Antibody mutations against a bacterial antibiotic biosynthesis monooxygenase

The target, antibiotic biosynthesis monooxygenase: MYGLMGRMIAQPGKRDELIAILLEGTDTMPGCLSYVVAKDAKDDNAIWVTEVWDSKDSHAASLKLPAVQSAIARGRPLIAGFDSYTETVPMGGVGLPR

The starting antibody Fv, numbered sequentially along each chain: VH: QVQLQESGPGLVKPSETLSLTCTVSGFSTTDFWKHWVRQAPGKGLEWLGVIDFTGDTKYNTPFTSRLTISVDTSKNQFSLKLSSVTAADTAVYYCAREEAFTLDHWGQGTLVTVSS VL: EIVLTQSPDFQSVTPKEKVTITCRASQSVYHFLHWYQQKPDQSPKLLIKHASILDSGIPSRFSGSGSGTDFTLTINSLEAEDAATYYCQQSQKLPQTFGQGTKLEIK

Backbone model:
Amino acid sequence: MYGLMGRMIAQPGKRDELIAILLEGTDTMPGCLSYVVAKDAKDDNAIWVTEVWDSKDSHAASLKLPAVQSAIARGRPLIAGFDSYTETVPMGGVGLPR
Amino acid sequence: QVQLQESGPGLVKPSETLSLTCTVSGFSTTDFWKHWVRQAPGKGLEWLGVIDFTGDTKYNTPFTSRLTISVDTSKNQFSLKLSSVTAADTAVYYCAREEAFTLDHWGQGTLVTVSS
Amino acid sequence: EIVLTQSPDFQSVTPKEKVTITCRASQSVYHFLHWYQQKPDQSPKLLIKHASILDSGIPSRFSGSGSGTDFTLTINSLEAEDAATYYCQQSQKLPQTFGQGTKLEIK
């Protein structure tokens, strides 16, 4: 399994709109095992994104999907930056296949 | 049909202010992030800064005290001013549009020579 | 600041050969790594976005791969028109940065 974990900072007042864009098309990403978008509990501009994929190749292939490319293009103006971004090796958990 | 065109003086004296304008067609300056990049003769590309769709700017660290990027929405233009220039500021200056984290359209570039 | 180091700085190549150019980031840029082509006296042209996606109109002999810190641009069958300087660029973090460039010349 291949994991990604990051904290994204939205432009002021744009967090809800950005979250809506991030959640579009996630139900049709082959090889995606988990994709969680969460508000940071203390920073009104921050979003946590946690991803689990069956492989690194499945994640790379997802970037070529039209829905994903559209989301990146529409989301970009609303993103001020990223202050954490890490690859992980998921070992399992509740909600993952098996 | 997206086009960007740099304009301004090709020769600037040392210690003066370099001033360039990027005229844009095929998109509005209110909609995209807009960048300035330069390239000294025979050298690589150097990112100078950006103005976002809200008018907020970010500048590369060496230029924070000398660089101003601004937008004139009524003329669909954005501009660069670089103060206190030296010969090291001689370069081709490019304006560029950003879409989806990439610089997808560039101007043709304009050479600015700082001559002592 | 994220430093991008390209390899090689220069390569003299024969048409039809496979060419590989690498870009290494000093810290992770995830997939926010892009490739540009610059021919003499021209502005840069976007080739590859987000590590591996060809921009519209780019020939299929170009491909990109990698994520995180290590990236590769490949030209599978070089053509004479591919003589240019190639730059990688990261947009994950400001200031945005470019690699130092890789110049390809045709023998």

All structures and outcomes here are computed predictions, untested by experiment.

1. Carrying heavy-chain D52L + light-chain Y30M, the binder is predicted to bind far more strongly than the starting design. In CDR-H2, D52 hydrogen-bonds to target Q11, which leucine only grazes. In CDR-L1, Y30 lies against target L4, H59 and Y85 and hydrogen-bonds to H59, whereas methionine keeps only Y85. These lost contacts do not explain the gain. Both mutations enter the template, the best design so far, on which each step builds.

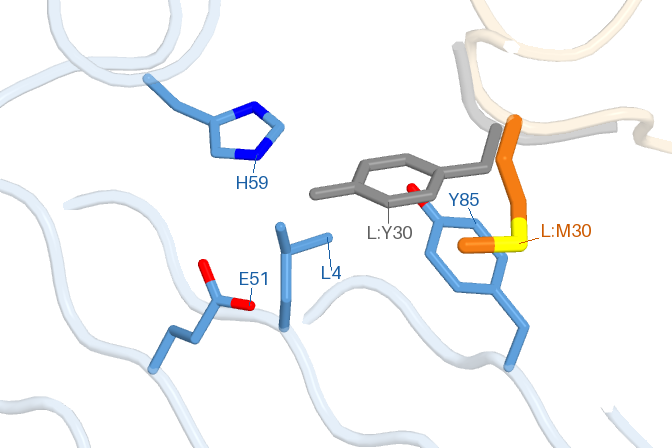
Light-chain Y30M near target L4, E51, H59 and Y85, with the old side chain gray, the new one orange and target residues blue. In every panel, a dashed line is a polar contact in that particular model; the discussion ignores those that don't recur across predictions.

2. Predicted binding with heavy-chain F101M + light-chain M30I worsens sharply. F101, in CDR-H3, sets its ring against target I72, R76, I79 and F82, while M30 meets target Y85. The variant cannot be placed reliably. Flexible methionine may be a poor substitute for a flat ring in this largely nonpolar patch, though either mutation could be responsible. The template stands.

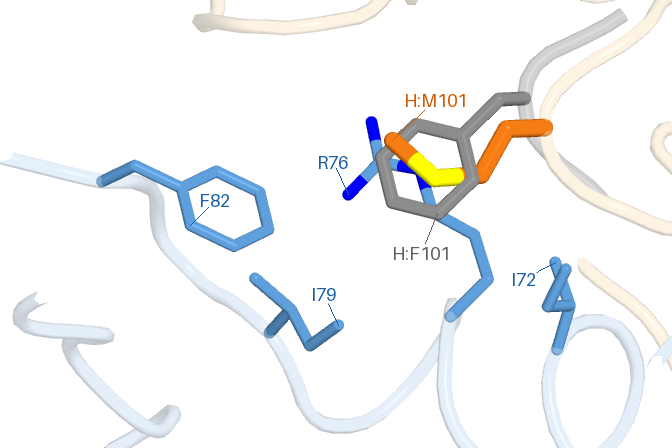
Heavy-chain F101M among target I72, R76, I79 and F82.

3. Our read on heavy-chain W33F + L52F is a probable loss in predicted affinity. At position 33 in CDR-H1, phenylalanine rests on target R76 and P77, as tryptophan does. At 52, both side chains only brush target Q11. The unchanged partners leave the loss unexplained, and the pair is dropped.

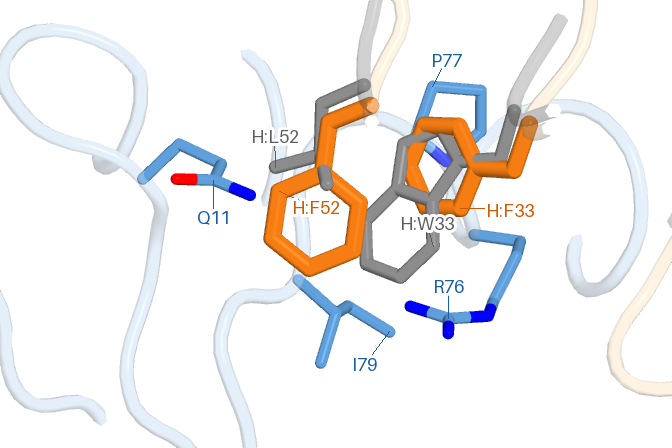
Heavy-chain W33F + L52F beside target Q11, R76, P77 and I79.

4. Modelling suggests that light-chain F32L + Q92Y enhances recognition of the target. In CDR-L1, leucine preserves the contact that F32 makes with target F82. In CDR-L3, Q92 scarcely reaches that same residue, but tyrosine packs against it. A broad aromatic face plausibly suits F82 better than a polar amide, although the mutations are not tested apart. Both join the template.

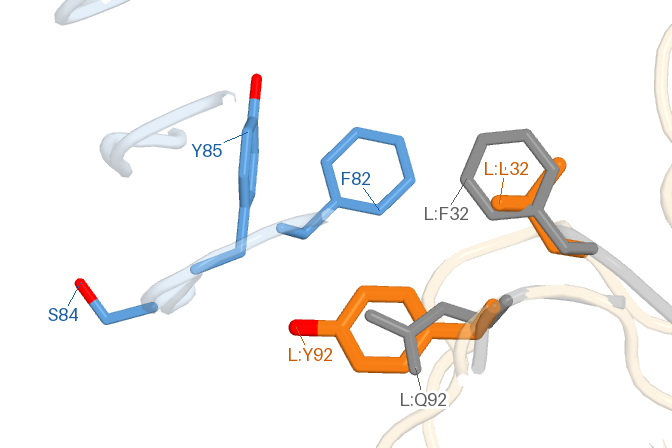
Light-chain F32L + Q92Y beside target F82, S84 and Y85.

5. With heavy-chain A100Y + F101E + light-chain M30I, computed binding comes out far weaker than for the template. A100, in CDR-H3, sits against I72 and A73 of a target helix, and the template's M30 now reaches target F82 as well as Y85. No dependable pose emerges. Tyrosine may crowd the helix, and glutamate would bring charge among F101's nonpolar neighbours, despite the nearby target R76. Nothing is kept.

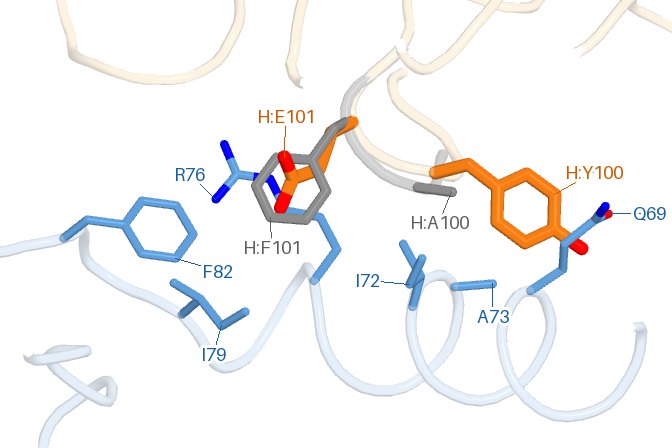
Heavy-chain A100Y + F101E, overlaid on the template's pose, with target Q69, I72, A73, R76, I79 and F82.

6. For heavy-chain F53M + E99M + F101Q, the predicted call is greatly reduced binding. F53, in CDR-H2, covers target K14, P77 and L78, while E99, in CDR-H3, just skims target A73. The variant's placement is uncertain. Glutamine at 101 is uncharged but still polar, and losing the ring is a plausible cause, shared with steps 2 and 5. The template is unchanged.

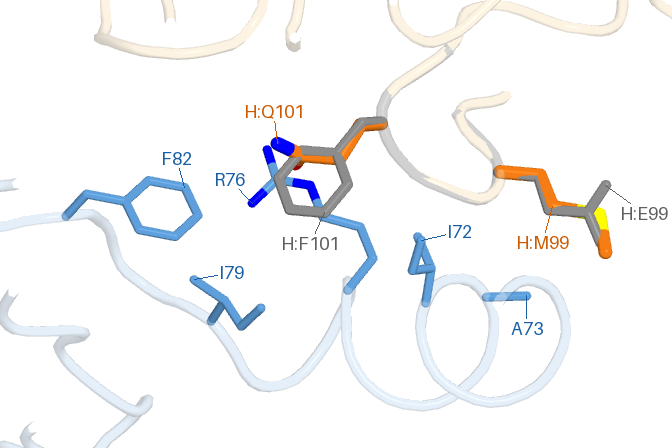
Heavy-chain E99M + F101Q, overlaid on the template's pose, with target I72, A73, R76, I79 and F82.

7. Carrying heavy-chain A100D + light-chain M30Y, the binder forms a modelled interaction far weaker than the template's. Its new contacts cannot be trusted, even though heavy-chain F101 is intact. Aspartate may bury a charge where alanine's methyl meets target I72 and A73. Restoring tyrosine at 30 also undoes part of step 1, so the blame cannot be assigned. Both are discarded.

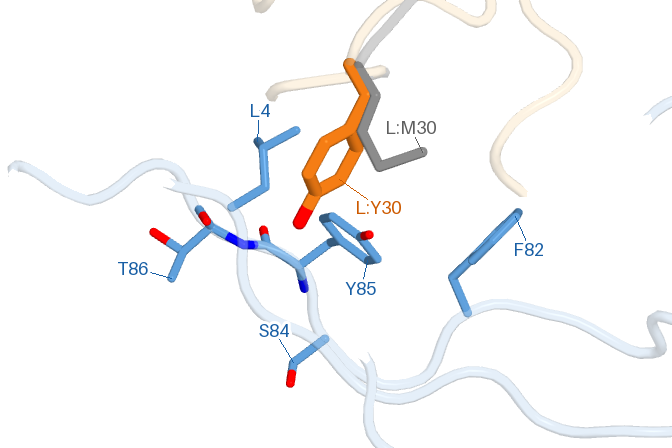
Light-chain M30Y, overlaid on the template's pose, with target L4, F82, S84, Y85 and T86.

8. Binding with heavy-chain A100L + light-chain S91E + Y92A is expected to worsen greatly. No convincing complex is found. Leucine is nonpolar like alanine but may be too bulky beside target I72 and A73. In CDR-L3, Y92A removes a ring from target F82, and S91E puts an acid where serine grazes target R76. Any attraction to that arginine evidently fails to compensate, and the template stays.

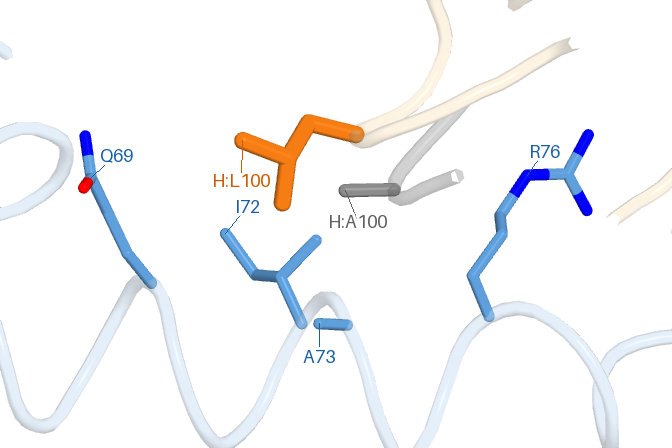
Heavy-chain A100L beside target Q69, I72, A73 and R76.

9. Our read on heavy-chain W33D + F101W + light-chain M30V is a large loss in predicted affinity. The template's W33 lies on target R76 and P77 and hydrogen-bonds to the P77 backbone. Aspartate gives up that broad surface, tryptophan may overfill the site at 101, and valine may fall short of target F82 and Y85. Without a reliable pose these remain inferences. None is retained.

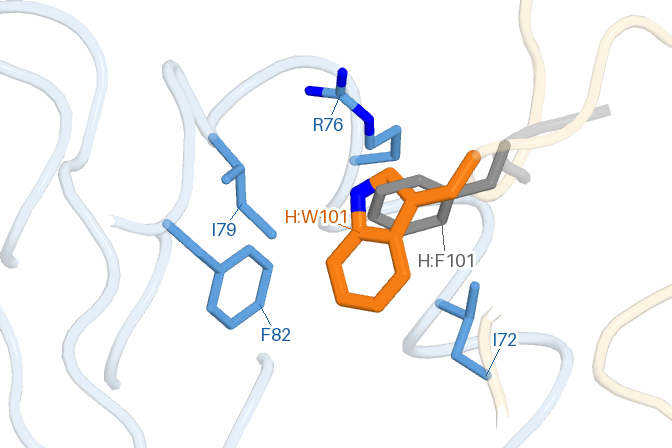
Heavy-chain F101W among target I72, R76, I79 and F82.

10. Modelling suggests that heavy-chain L52D + F101Y severely hinders recognition. The variant has no well-defined placement. Tyrosine adds only a hydroxyl, but that group needs room and a hydrogen-bond partner, which the patch around target I72, I79 and F82 may lack. L52D, near target Q11, reverses part of step 1 and may also contribute. We keep the template.

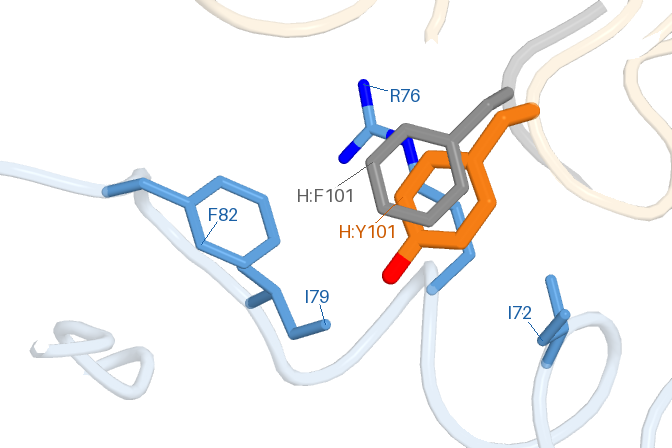
Heavy-chain F101Y among target I72, R76, I79 and F82.

11. With heavy-chain W33F + light-chain D55E, predicted binding comes out about equal to the template's. Phenylalanine still meets target R76 and P77 but cannot make the backbone hydrogen bond, suggesting that bond is dispensable. Neither acid at 55, in CDR-L2, touches the target consistently. Elsewhere, light-chain I53 gains target Q69, while heavy-chain F53 loses target K14 and L78. The pair is not adopted.

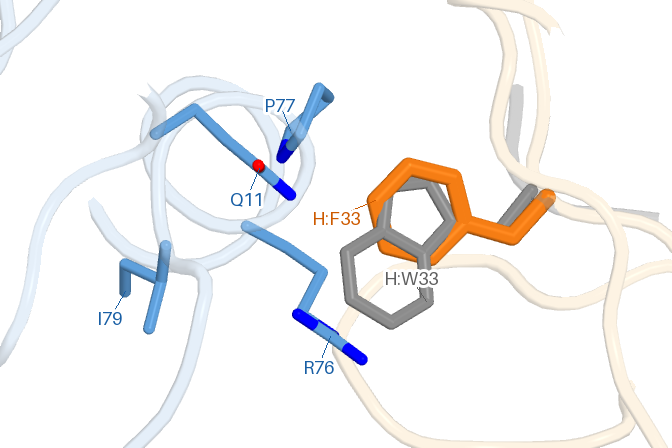
Heavy-chain W33F beside target Q11, R76, P77 and I79.

12. For heavy-chain F53I + light-chain Y92R, the predicted call is no real change in binding. Isoleucine holds target P77 but releases K14 and L78. Arginine trades tyrosine's packing on target F82 for glancing contact with F82 and Y85. Heavy-chain E99 settles against target A73, perhaps offsetting these losses. Neither ring seems indispensable, and the template remains as it is.

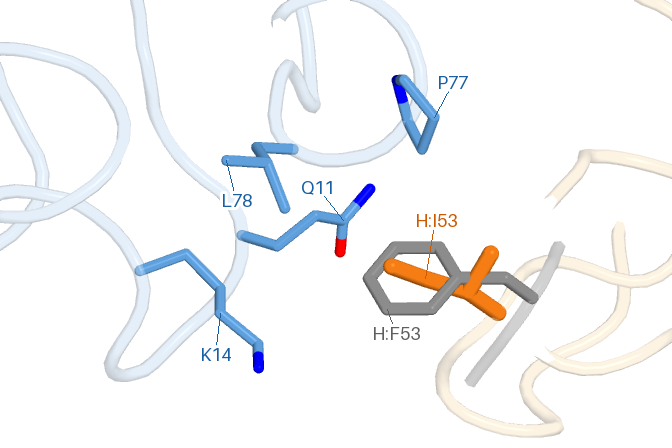
Heavy-chain F53I beside target Q11, K14, P77 and L78.

13. Carrying heavy-chain F101L + light-chain S52R + Y92L, the binder is predicted to interact far more weakly than the template. Its position on the target is unresolved. Both leucines replace rings that touch target F82, and arginine in CDR-L2 could repel target K64, which serine only brushes. Since step 12 tolerates losing Y92, suspicion falls more on the other two mutations. All three are dropped.

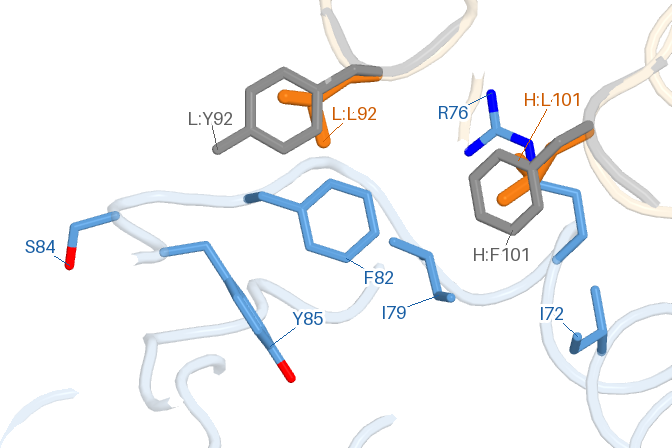
Heavy-chain F101L + light-chain Y92L, overlaid on the template's pose, with target I72, R76, I79, F82, S84 and Y85.

14. Predicted binding with heavy-chain W33F + F53D + light-chain Q96Y improves. F33 keeps target R76 and P77 without the backbone hydrogen bond. D53 gives up target K14 and L78 and hardly reaches P77. In CDR-L3, Y96 hydrogen-bonds to target R76, which glutamine only skims. Tyrosine's longer reach is an attractive explanation, as the other mutations shed contacts, but no variant isolates it. All three enter the template.

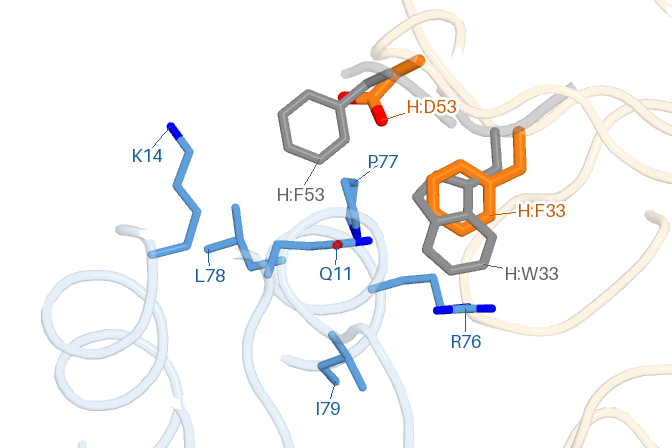
Heavy-chain W33F + F53D beside target Q11, K14, R76, P77, L78 and I79.

15. Our read on heavy-chain D53L + A100L + F101I is a steep fall in predicted affinity. D53 makes only slight contact with target P77, so the CDR-H3 changes are likelier causes. Leucine may crowd target I72 and A73, while branched isoleucine cannot reproduce the flat face of F101. The pose is too uncertain to confirm this, and the template is retained.

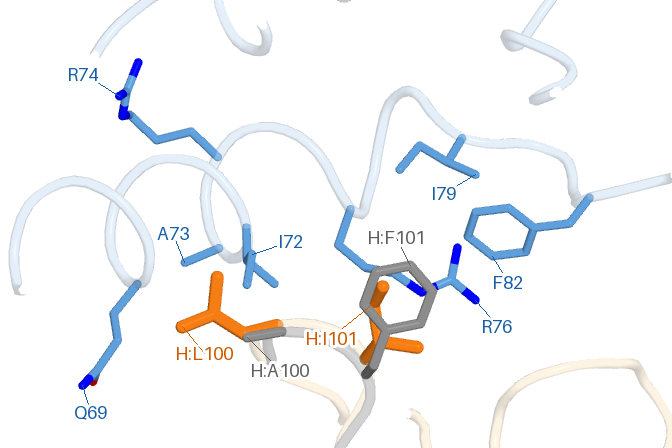
Heavy-chain A100L + F101I, overlaid on the template's pose, with target Q69, I72, A73, R74, R76, I79 and F82.

The best design is the template from step 14, predicted to bind far better than the start. It carries heavy-chain W33F + D52L + F53D and light-chain Y30M + F32L + Q92Y + Q96Y.

Its sequence: VH: QVQLQESGPGLVKPSETLSLTCTVSGFSTTDFFKHWVRQAPGKGLEWLGVILDTGDTKYNTPFTSRLTISVDTSKNQFSLKLSSVTAADTAVYYCAREEAFTLDHWGQGTLVTVSS VL: EIVLTQSPDFQSVTPKEKVTITCRASQSVMHLLHWYQQKPDQSPKLLIKHASILDSGIPSRFSGSGSGTDFTLTINSLEAEDAATYYCQQSYKLPYTFGQGTKLEIK

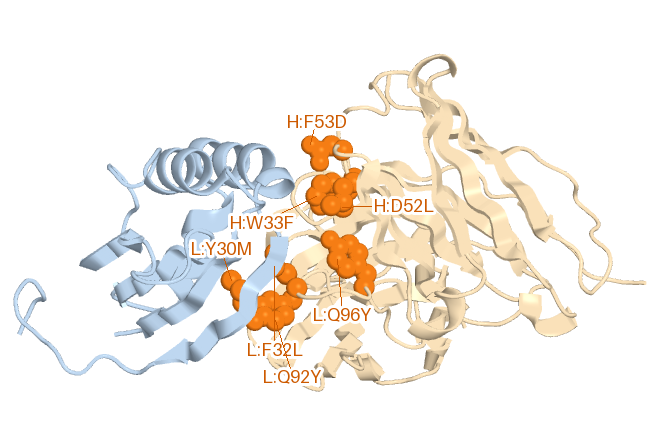
The final complex, with the target pale blue, the binder pale orange and side chains that differ from the start as orange spheres.

The predictions favor a binder built around target R76 and F82. Heavy-chain F101 touches both, along with target I72 and I79, and small heavy-chain A100 fits against the helix. Target R76 also takes a salt bridge from heavy-chain E98, aromatic packing from heavy-chain F33 and a hydrogen bond from light-chain Y96.

Over target F82 and Y85, the favored side chains are nonpolar or aromatic: light-chain M30, L32 and Y92. Light-chain H31 and I53 add packing around target L63, and light-chain framework S67 hydrogen-bonds to target K56, though these three, like heavy-chain E98, are never varied. Heavy-chain 53 and light-chain 92 appear to accept quite different residues.

The predictions argue against bulk or charge at heavy-chain 100 and against replacing phenylalanine at heavy-chain 101, even with another aromatic. Every such variant fares far worse, although each carries other mutations too, so the warning rests on the recurring pattern.